The starting design was a 65-residue minibinder that laid two helices and their connecting loop against a bacterial SCP2 domain-containing protein.

Target sequence: MAQMNSIPEEISQFLTQHSGHLDTIPQIINLAFSGERKPEAWHVRIPGKQIVRGFNKAAPVTVMLPHKTWKKLLKKDDNAMWRKALADGQIHIHGDKTATAAFAALFDKNGVAAAAS

Starting binder: MEKTVDILGIEMTKKQRKNFKKIYLALREWLKEEPDVSESQLELLKRYKKIYDAIKEYEKKEGLQ

Structure prediction before any mutation:
């Protein structure tokens, strides 16, 4: 991928890749990306796919990972790679116990079968 | 099987320690720019700082050999 996408475009891509399972995760999610220059914080409202800069205090879950890792995982679109990044400590999920478990479980699902519903 | 080191009761590989340090430093920067830091975010920062400091102490000890 030679072209740089904006972070909102990347988040939209993530939501599309998991569109069949979005009803299984919290309706407000904080996403925080670390990088070489400075970190970026965003939040997402589901449904509606409202992507807004900054953390939202009402979000029961915050997902933190390097921006480079985020882009690699989006490109591969492979739940096993998401699970490996979690196991390697590249992805941190913080918040309510139920909400964190629900978000993490997204990567245990069979995306093809669920996406058809 | 990757070698782990115990950091405050958490068994961490070298890769996990490296990644944790990066996440902590980013969390600290995110919260500097946040106008309304929640109590939950402050607790997260405190907990992560303890782990970060323990990682740094381990690395100093290993480096000083």
């Amino acid at each position: 991928m030679a072209q740089m996408n904006s972070i909102p475009e990347e988040i939209s891509q993530f939501l599309t890749q998991h569109s069949g399972h979005l009803d299984t995760i919290p309706q407000i999610i904080n996403l925080a990306f670390s990088g070489e220059r400075k970190p970026e914080a965003w939040h997402v409202r589901i449904p509606g796919k409202q992507i807004v800069r900054g953390f939202n205090k009402a979000a029961p879950v915050t997902v933190m990972l390097p921006h480079k890792t985020w882009k690699k995982l989006l490109k591969k679109d492979d739940n096993a790679m998401w699970r490996k990044a979690l196991a390697d400590g590249q992805i941190h999920i913080h918040g309510d116990k139920t909400a964190t478990a629900a978000f993490a479980a997204l990567f245990d699902k069979n995306g093809v079968a669920a996406a058809a519903s | 099987m990757e070698k782990t080191v115990d950091i405050l009761g958490i068994e961490m590989t070298k890769k996990q320690r490296k990644n944790f340090k990066k996440i902590y430093l980013a969390l600290r920067e995110w919260l500097k720019e946040e106008p309304d830091v929640s109590e939950s975010q402050l607790e997260l920062l405190k907990r992560y700082k303890k782990i970060y400091d323990a990682i740094k102490e381990y690395e100093k000890k290993e480096g000083l050999q």

In the binder's first helix, Lys15, Gln16 and Asn19 gathered around target Asp88, while Phe20, Ile23 and Trp30 lay across the target's strands. The binder's loop reached target Phe55 and Lys57, and its second helix met Met64, His92 and His94 on the target. All structures and binding effects here are computed estimates that experiments would have to confirm. Every substitution was in the binder, and each variant was built from and compared with the best design so far.

The first variant, E34K, reversed the charge of a loop glutamate resting against target Phe55. The calculation disfavored it. No reliable pose emerged, though one possibility is that lysine sat poorly near the target's positively charged Arg53 and Lys57.

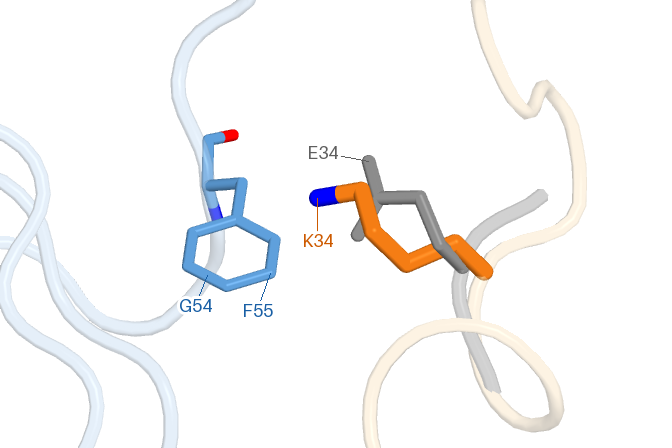
E34K overlaid on the earlier pose near target Gly54 and Phe55, with the old side chain gray, the new one orange and target residues blue. The close-ups each come from a single predicted structure, whose polar contacts are dashed; the text counts only contacts that most of the models share.

A26I enlarged a first-helix alanine that touched target Ser34. This was disfavored, and the binder could not be placed with confidence. A branched side chain may have needed more room than the site offered.

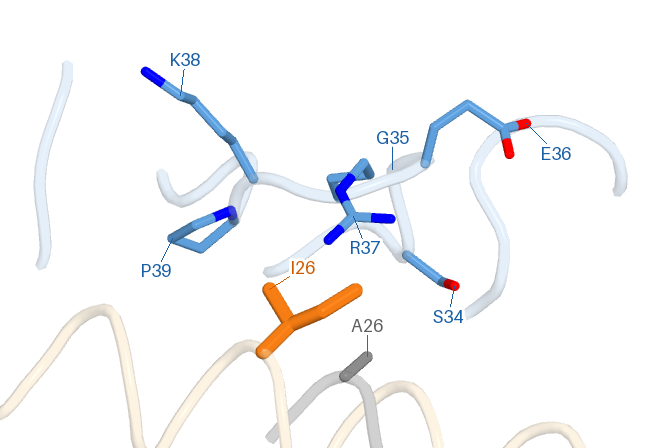
A26I beside target residues Ser34 through Pro39.

S40H replaced a second-helix serine that only grazed target His94. The calculation strongly favored it, making it the best design so far. The histidine had no stable partner, although binder Asp36 gained a backbone hydrogen bond to target Lys57 and binder Leu44 lost touch with target Met64. These contacts do not explain so large a gain.

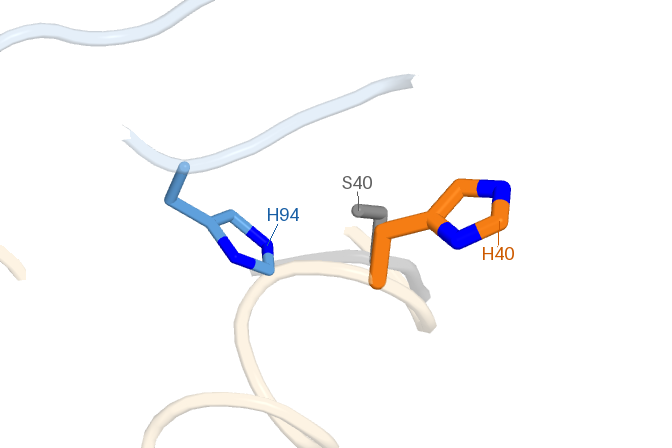
S40H with target His94.

A26E put an acid in place of the alanine, which now just brushed target Ser34. It was heavily disfavored and gave no dependable pose. Since isoleucine and glutamate share little except being larger than alanine, limited space is the simplest inference.

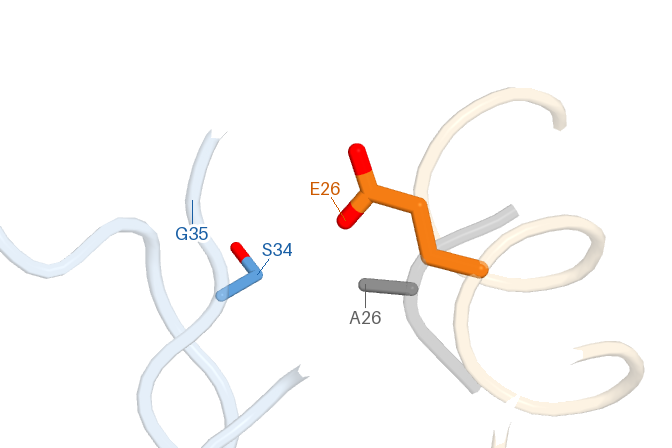
A26E next to target Ser34 and Gly35.

N19Q lengthened a first-helix asparagine that hydrogen-bonded to the backbone of target Asp88 and lay against Gly89 and Gln90. The calculation came down firmly against it. The pose became uncertain, suggesting that the amide had to sit at just the right distance from the helix.

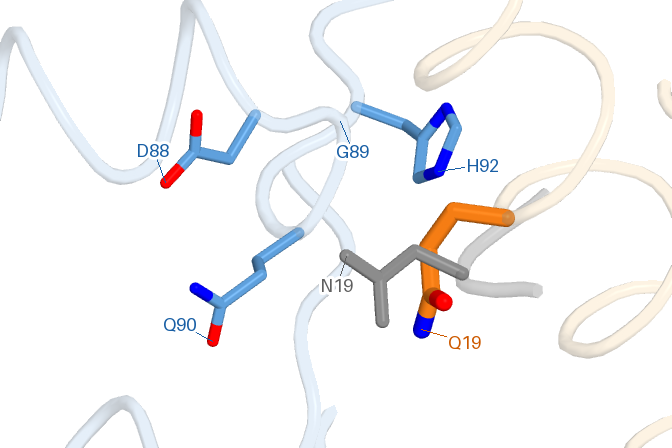
N19Q among target Asp88, Gly89, Gln90 and His92.

I23M+Q41L changed a first-helix isoleucine touching target Met64 and His92, along with a second-helix glutamine at the fringe of target Phe55. The pair was favored and carried forward. Met23 kept the same partners, Leu41 settled against target Phe55 and Thr62, and binder Asn19 lost contact with target Gln90. Leucine plausibly suited the aromatic ring better than a polar amide did, but neither substitution was tested alone.

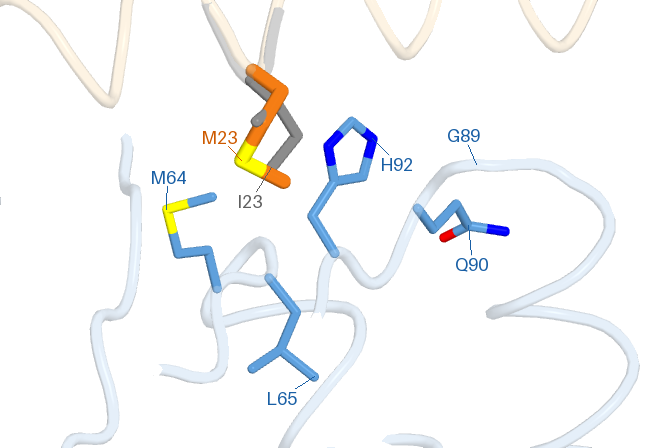
I23M with target Met64, Leu65, Gly89, Gln90 and His92.

L44Q made a polar residue of the second-helix leucine lying against target His94. The result was strongly disfavored. Glutamine hardly reached His94, and binder Trp30 lost its contacts with target Phe33 and Ser34, including a backbone hydrogen bond. Binder Leu27, Val37 and Leu41 picked up contacts, so the interface seems to have shifted without its nonpolar support.

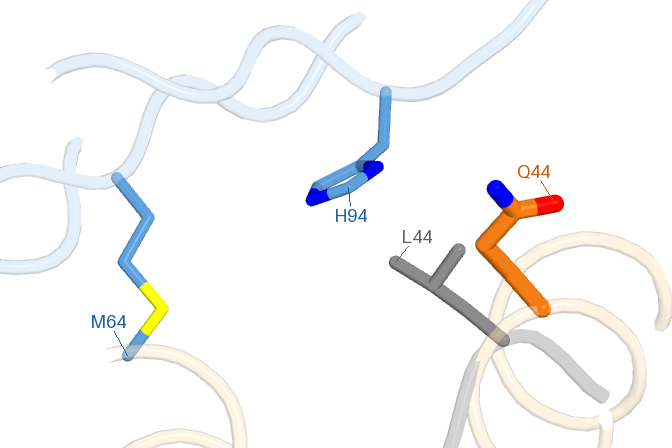
L44Q near target Met64 and His94.

K15Y replaced the first-helix lysine that formed a salt bridge with target Asp88 while sitting near the like charge of target Lys84. The calculation disfavored the swap. Tyrosine still touched Asp88 and hydrogen-bonded to target Gln90, while binder Leu41 lost target Thr62. The salt bridge was probably worth more than the new bond and the relief from repulsion.

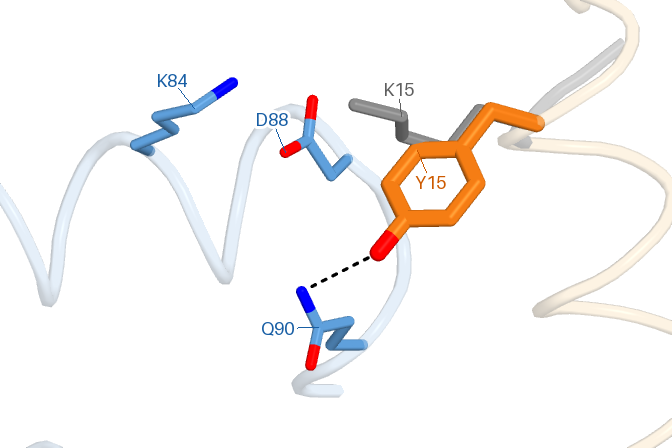
K15Y with target Lys84, Asp88 and Gln90.

E34Q removed the charge from the loop glutamate beside target Phe55 while keeping its shape. It was disfavored. Glutamine touched the same ring, so the contacts offer no explanation, though the acid may have benefited from positive charge nearby.

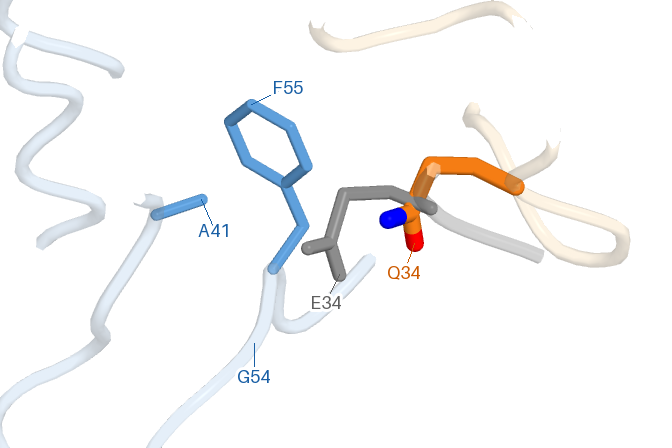
E34Q near target Ala41, Gly54 and Phe55.

H40S restored the original serine, replacing a histidine that skimmed target Ala59, Thr62 and Gly95. The calculation favored this reversal, and it became the best design so far. Ser40 now hydrogen-bonded to target His94, while binder Tyr48 gave up its hydrogen bond and packing there. Histidine had been preferred before I23M+Q41L, so the better choice at this position apparently depended on the surrounding residues.

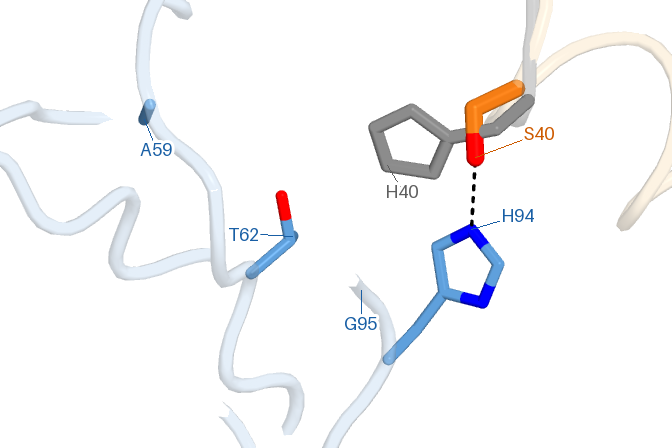
H40S with target Ala59, Thr62, His94 and Gly95.

N19D put an acid where the asparagine bonded to the backbone of target Asp88 and touched Gly89. This was sharply disfavored. Aspartate made only a glancing contact with target Gln90, and binder Lys15 lost its salt bridge. Aspartate cannot donate a hydrogen bond as the amide does and would repel Asp88, so both length and chemistry appear to matter here.

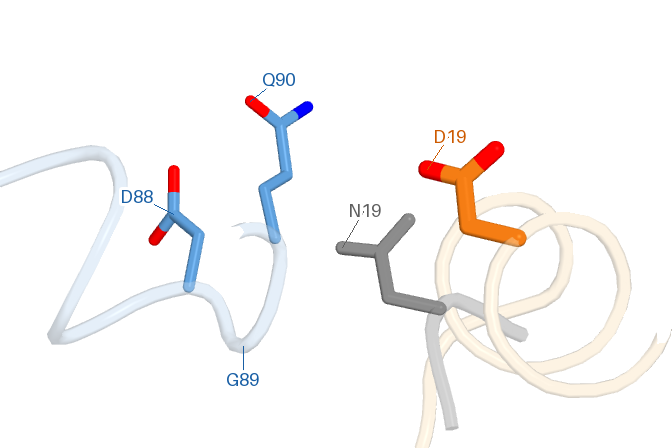
N19D beside target Asp88, Gly89 and Gln90.

E34Q was tried again with Ser40 back in place, the glutamate still resting on target Phe55. This time the calculation disfavored it by a wide margin. No trustworthy pose was found, leaving the steeper penalty unexplained.

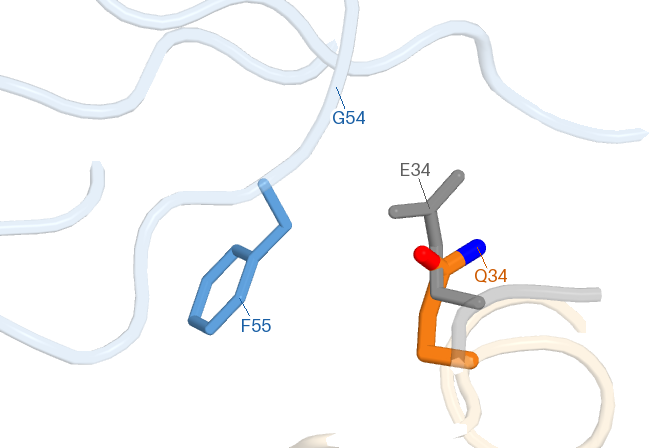
E34Q with target Gly54 and Phe55.

W30V shrank the first-helix tryptophan that spanned target Ala32, Phe33, Ser34, Pro39, Phe55 and Met64 and hydrogen-bonded to the Phe33 backbone. It was strongly disfavored. Valine reached only Pro39 and Phe55, and binder Ser40 lost its bond to target His94. New contacts from binder Leu27 to target Met64 and binder Glu33 to target Lys38 evidently could not replace the broad indole ring.

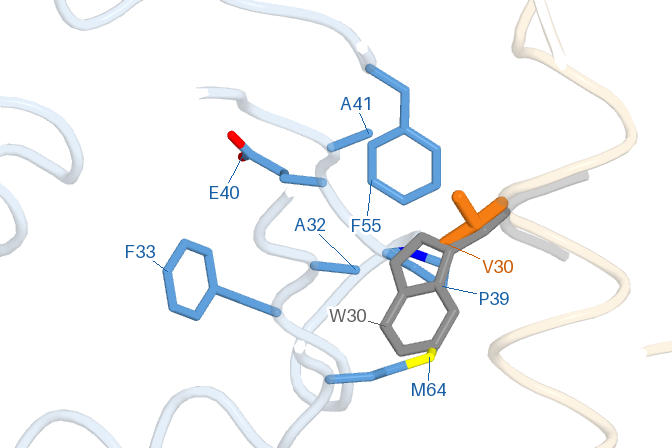
W30V amid target Ala32, Phe33, Pro39, Glu40, Ala41, Phe55 and Met64.

E34D shortened the loop acid touching target Phe55. The calculation was essentially indifferent, and glutamate stayed. Aspartate kept the contact and added a hydrogen bond to the Phe55 backbone, suggesting that either acid served about equally well.

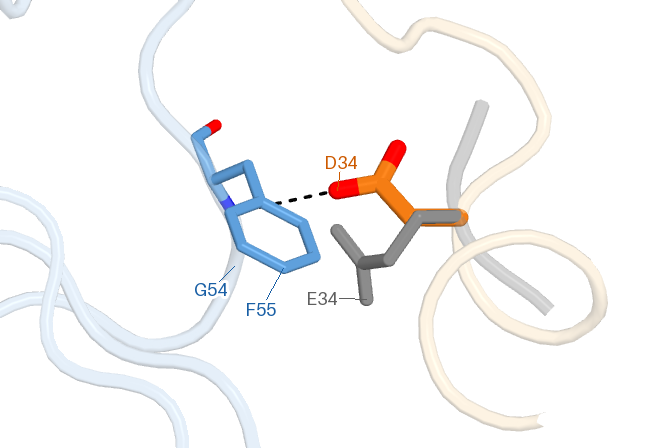
E34D next to target Gly54 and Phe55.

Q16D replaced a first-helix glutamine that hydrogen-bonded to the backbone of target Ala87 and leaned on Asp88. The variant was heavily disfavored, with no well-defined pose. As at position 19, the likely cost was trading a hydrogen-bond donor for a negative charge beside Asp88.

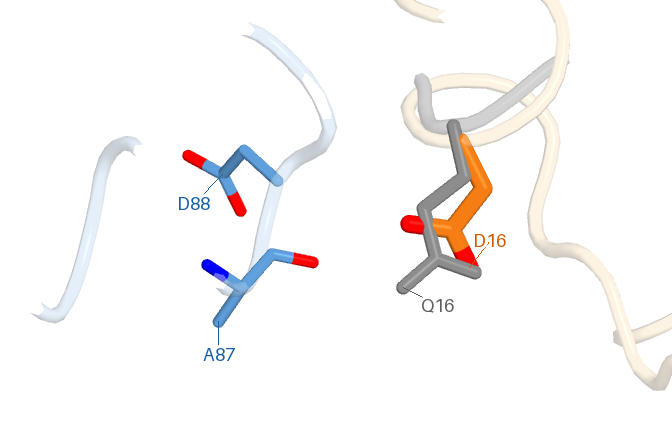
Q16D overlaid on the earlier pose near target Ala87 and Asp88.

W30T put a small polar residue in place of the tryptophan that stretched from target Phe33 to Phe55 and Met64. The calculation strongly disfavored it. Threonine retained only Phe55, binder Phe20 lost target His92, and binder Leu27 and Glu33 made the same new contacts as with valine. Nonpolar or polar, a small side chain seemed unable to fill this site.

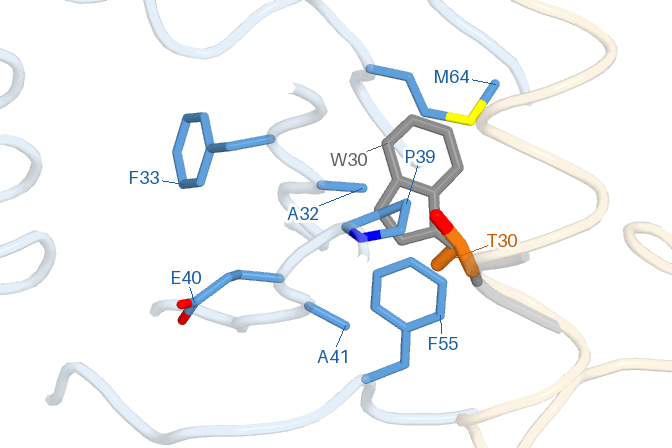
W30T amid target Ala32, Phe33, Pro39, Glu40, Ala41, Phe55 and Met64.

E34F gave the loop an aromatic ring in place of the glutamate touching target Phe55. It was favored and became the best design so far. Phe34 lay against target Pro39, Glu40, Ala41, Arg53, Gly54 and Phe55. Binder Trp30 gained a hydrogen bond to the target's Glu40 backbone, binder Glu33 replaced Glu29 against target Pro39, and binder Val37 reached target Phe55, while binder Asp36 lost its packing with target Lys57. Covering this wider surface probably outweighed whatever the acid had offered, which lysine and glutamine had not managed.

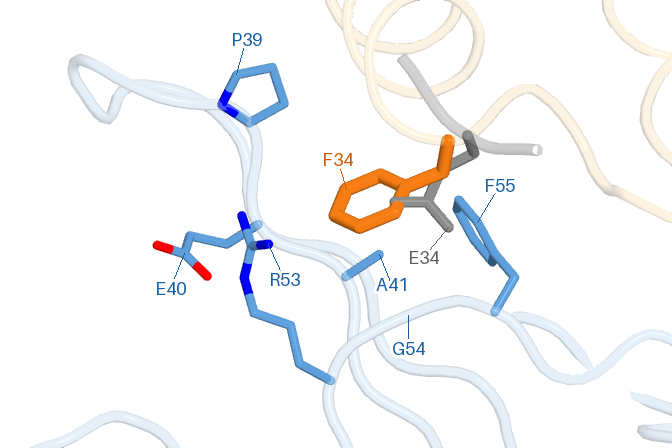
E34F with target Pro39, Glu40, Ala41, Arg53, Gly54 and Phe55.

E33Y+Y48L changed the first-helix glutamate touching target Pro39 and the second-helix tyrosine that lay against and hydrogen-bonded to target His92. Together they were strongly disfavored, and the binder's placement became uncertain. Crowding near Pro39 or loss of the His92 bond could be responsible, but the effects cannot be separated.

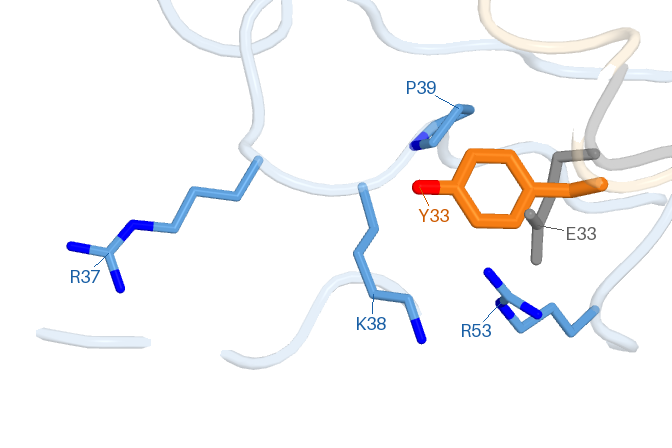
E33Y overlaid on the earlier pose near target Arg37, Lys38, Pro39 and Arg53.

F20V trimmed the first-helix phenylalanine resting on target His92. The calculation disfavored it. Valine made no lasting contact, although binder Leu44 reached His92 and binder Leu27 reached target Met64. It was probably too short to replace the ring.

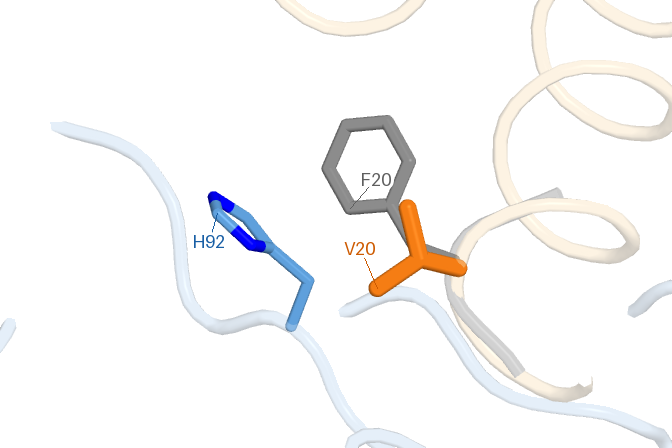
F20V beside target His92.

The best design overall carried I23M+Q41L+E34F, with position 40 back at its original serine. The calculation favored it strongly over the start and gave it a confident interface.

Final binder: MEKTVDILGIEMTKKQRKNFKKMYLALREWLKEFPDVSESLLELLKRYKKIYDAIKEYEKKEGLQ

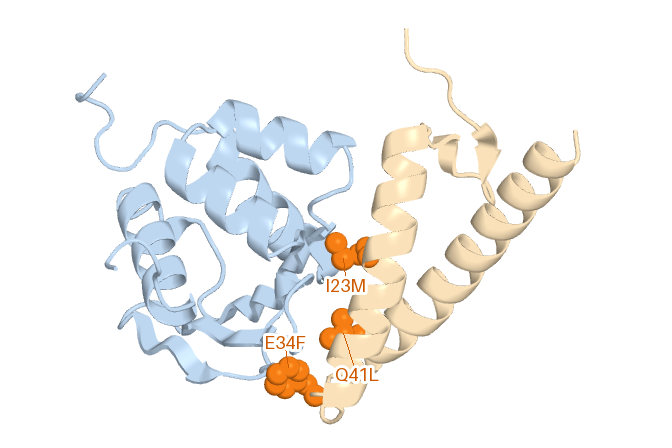
The final complex, with the target pale blue, the binder pale orange and side chains that differ from the start shown as orange spheres.

For this target, the predictions favor large aromatics at binder positions 30 and 34: tryptophan to span the strands and bond to their backbone, and phenylalanine to cover the patch from target Pro39 to Phe55. Around target Asp88, they favor binder Lys15 for its salt bridge and Gln16 and Asn19 as backbone hydrogen-bond donors. Near target Met64, His92 and His94, they favor binder Phe20 and Leu44, with Ser40 as a small hydrogen-bonding partner in the final context. Binder Met23 and Leu41 are supported only as a pair, and Tyr48 bonds to target His92 but was never changed alone. The predictions argue against acids at binder positions 16 and 19, a longer amide at 19, bulk at 26, small residues at 20 or 30, lysine or glutamine at 34, and a polar amide at 44.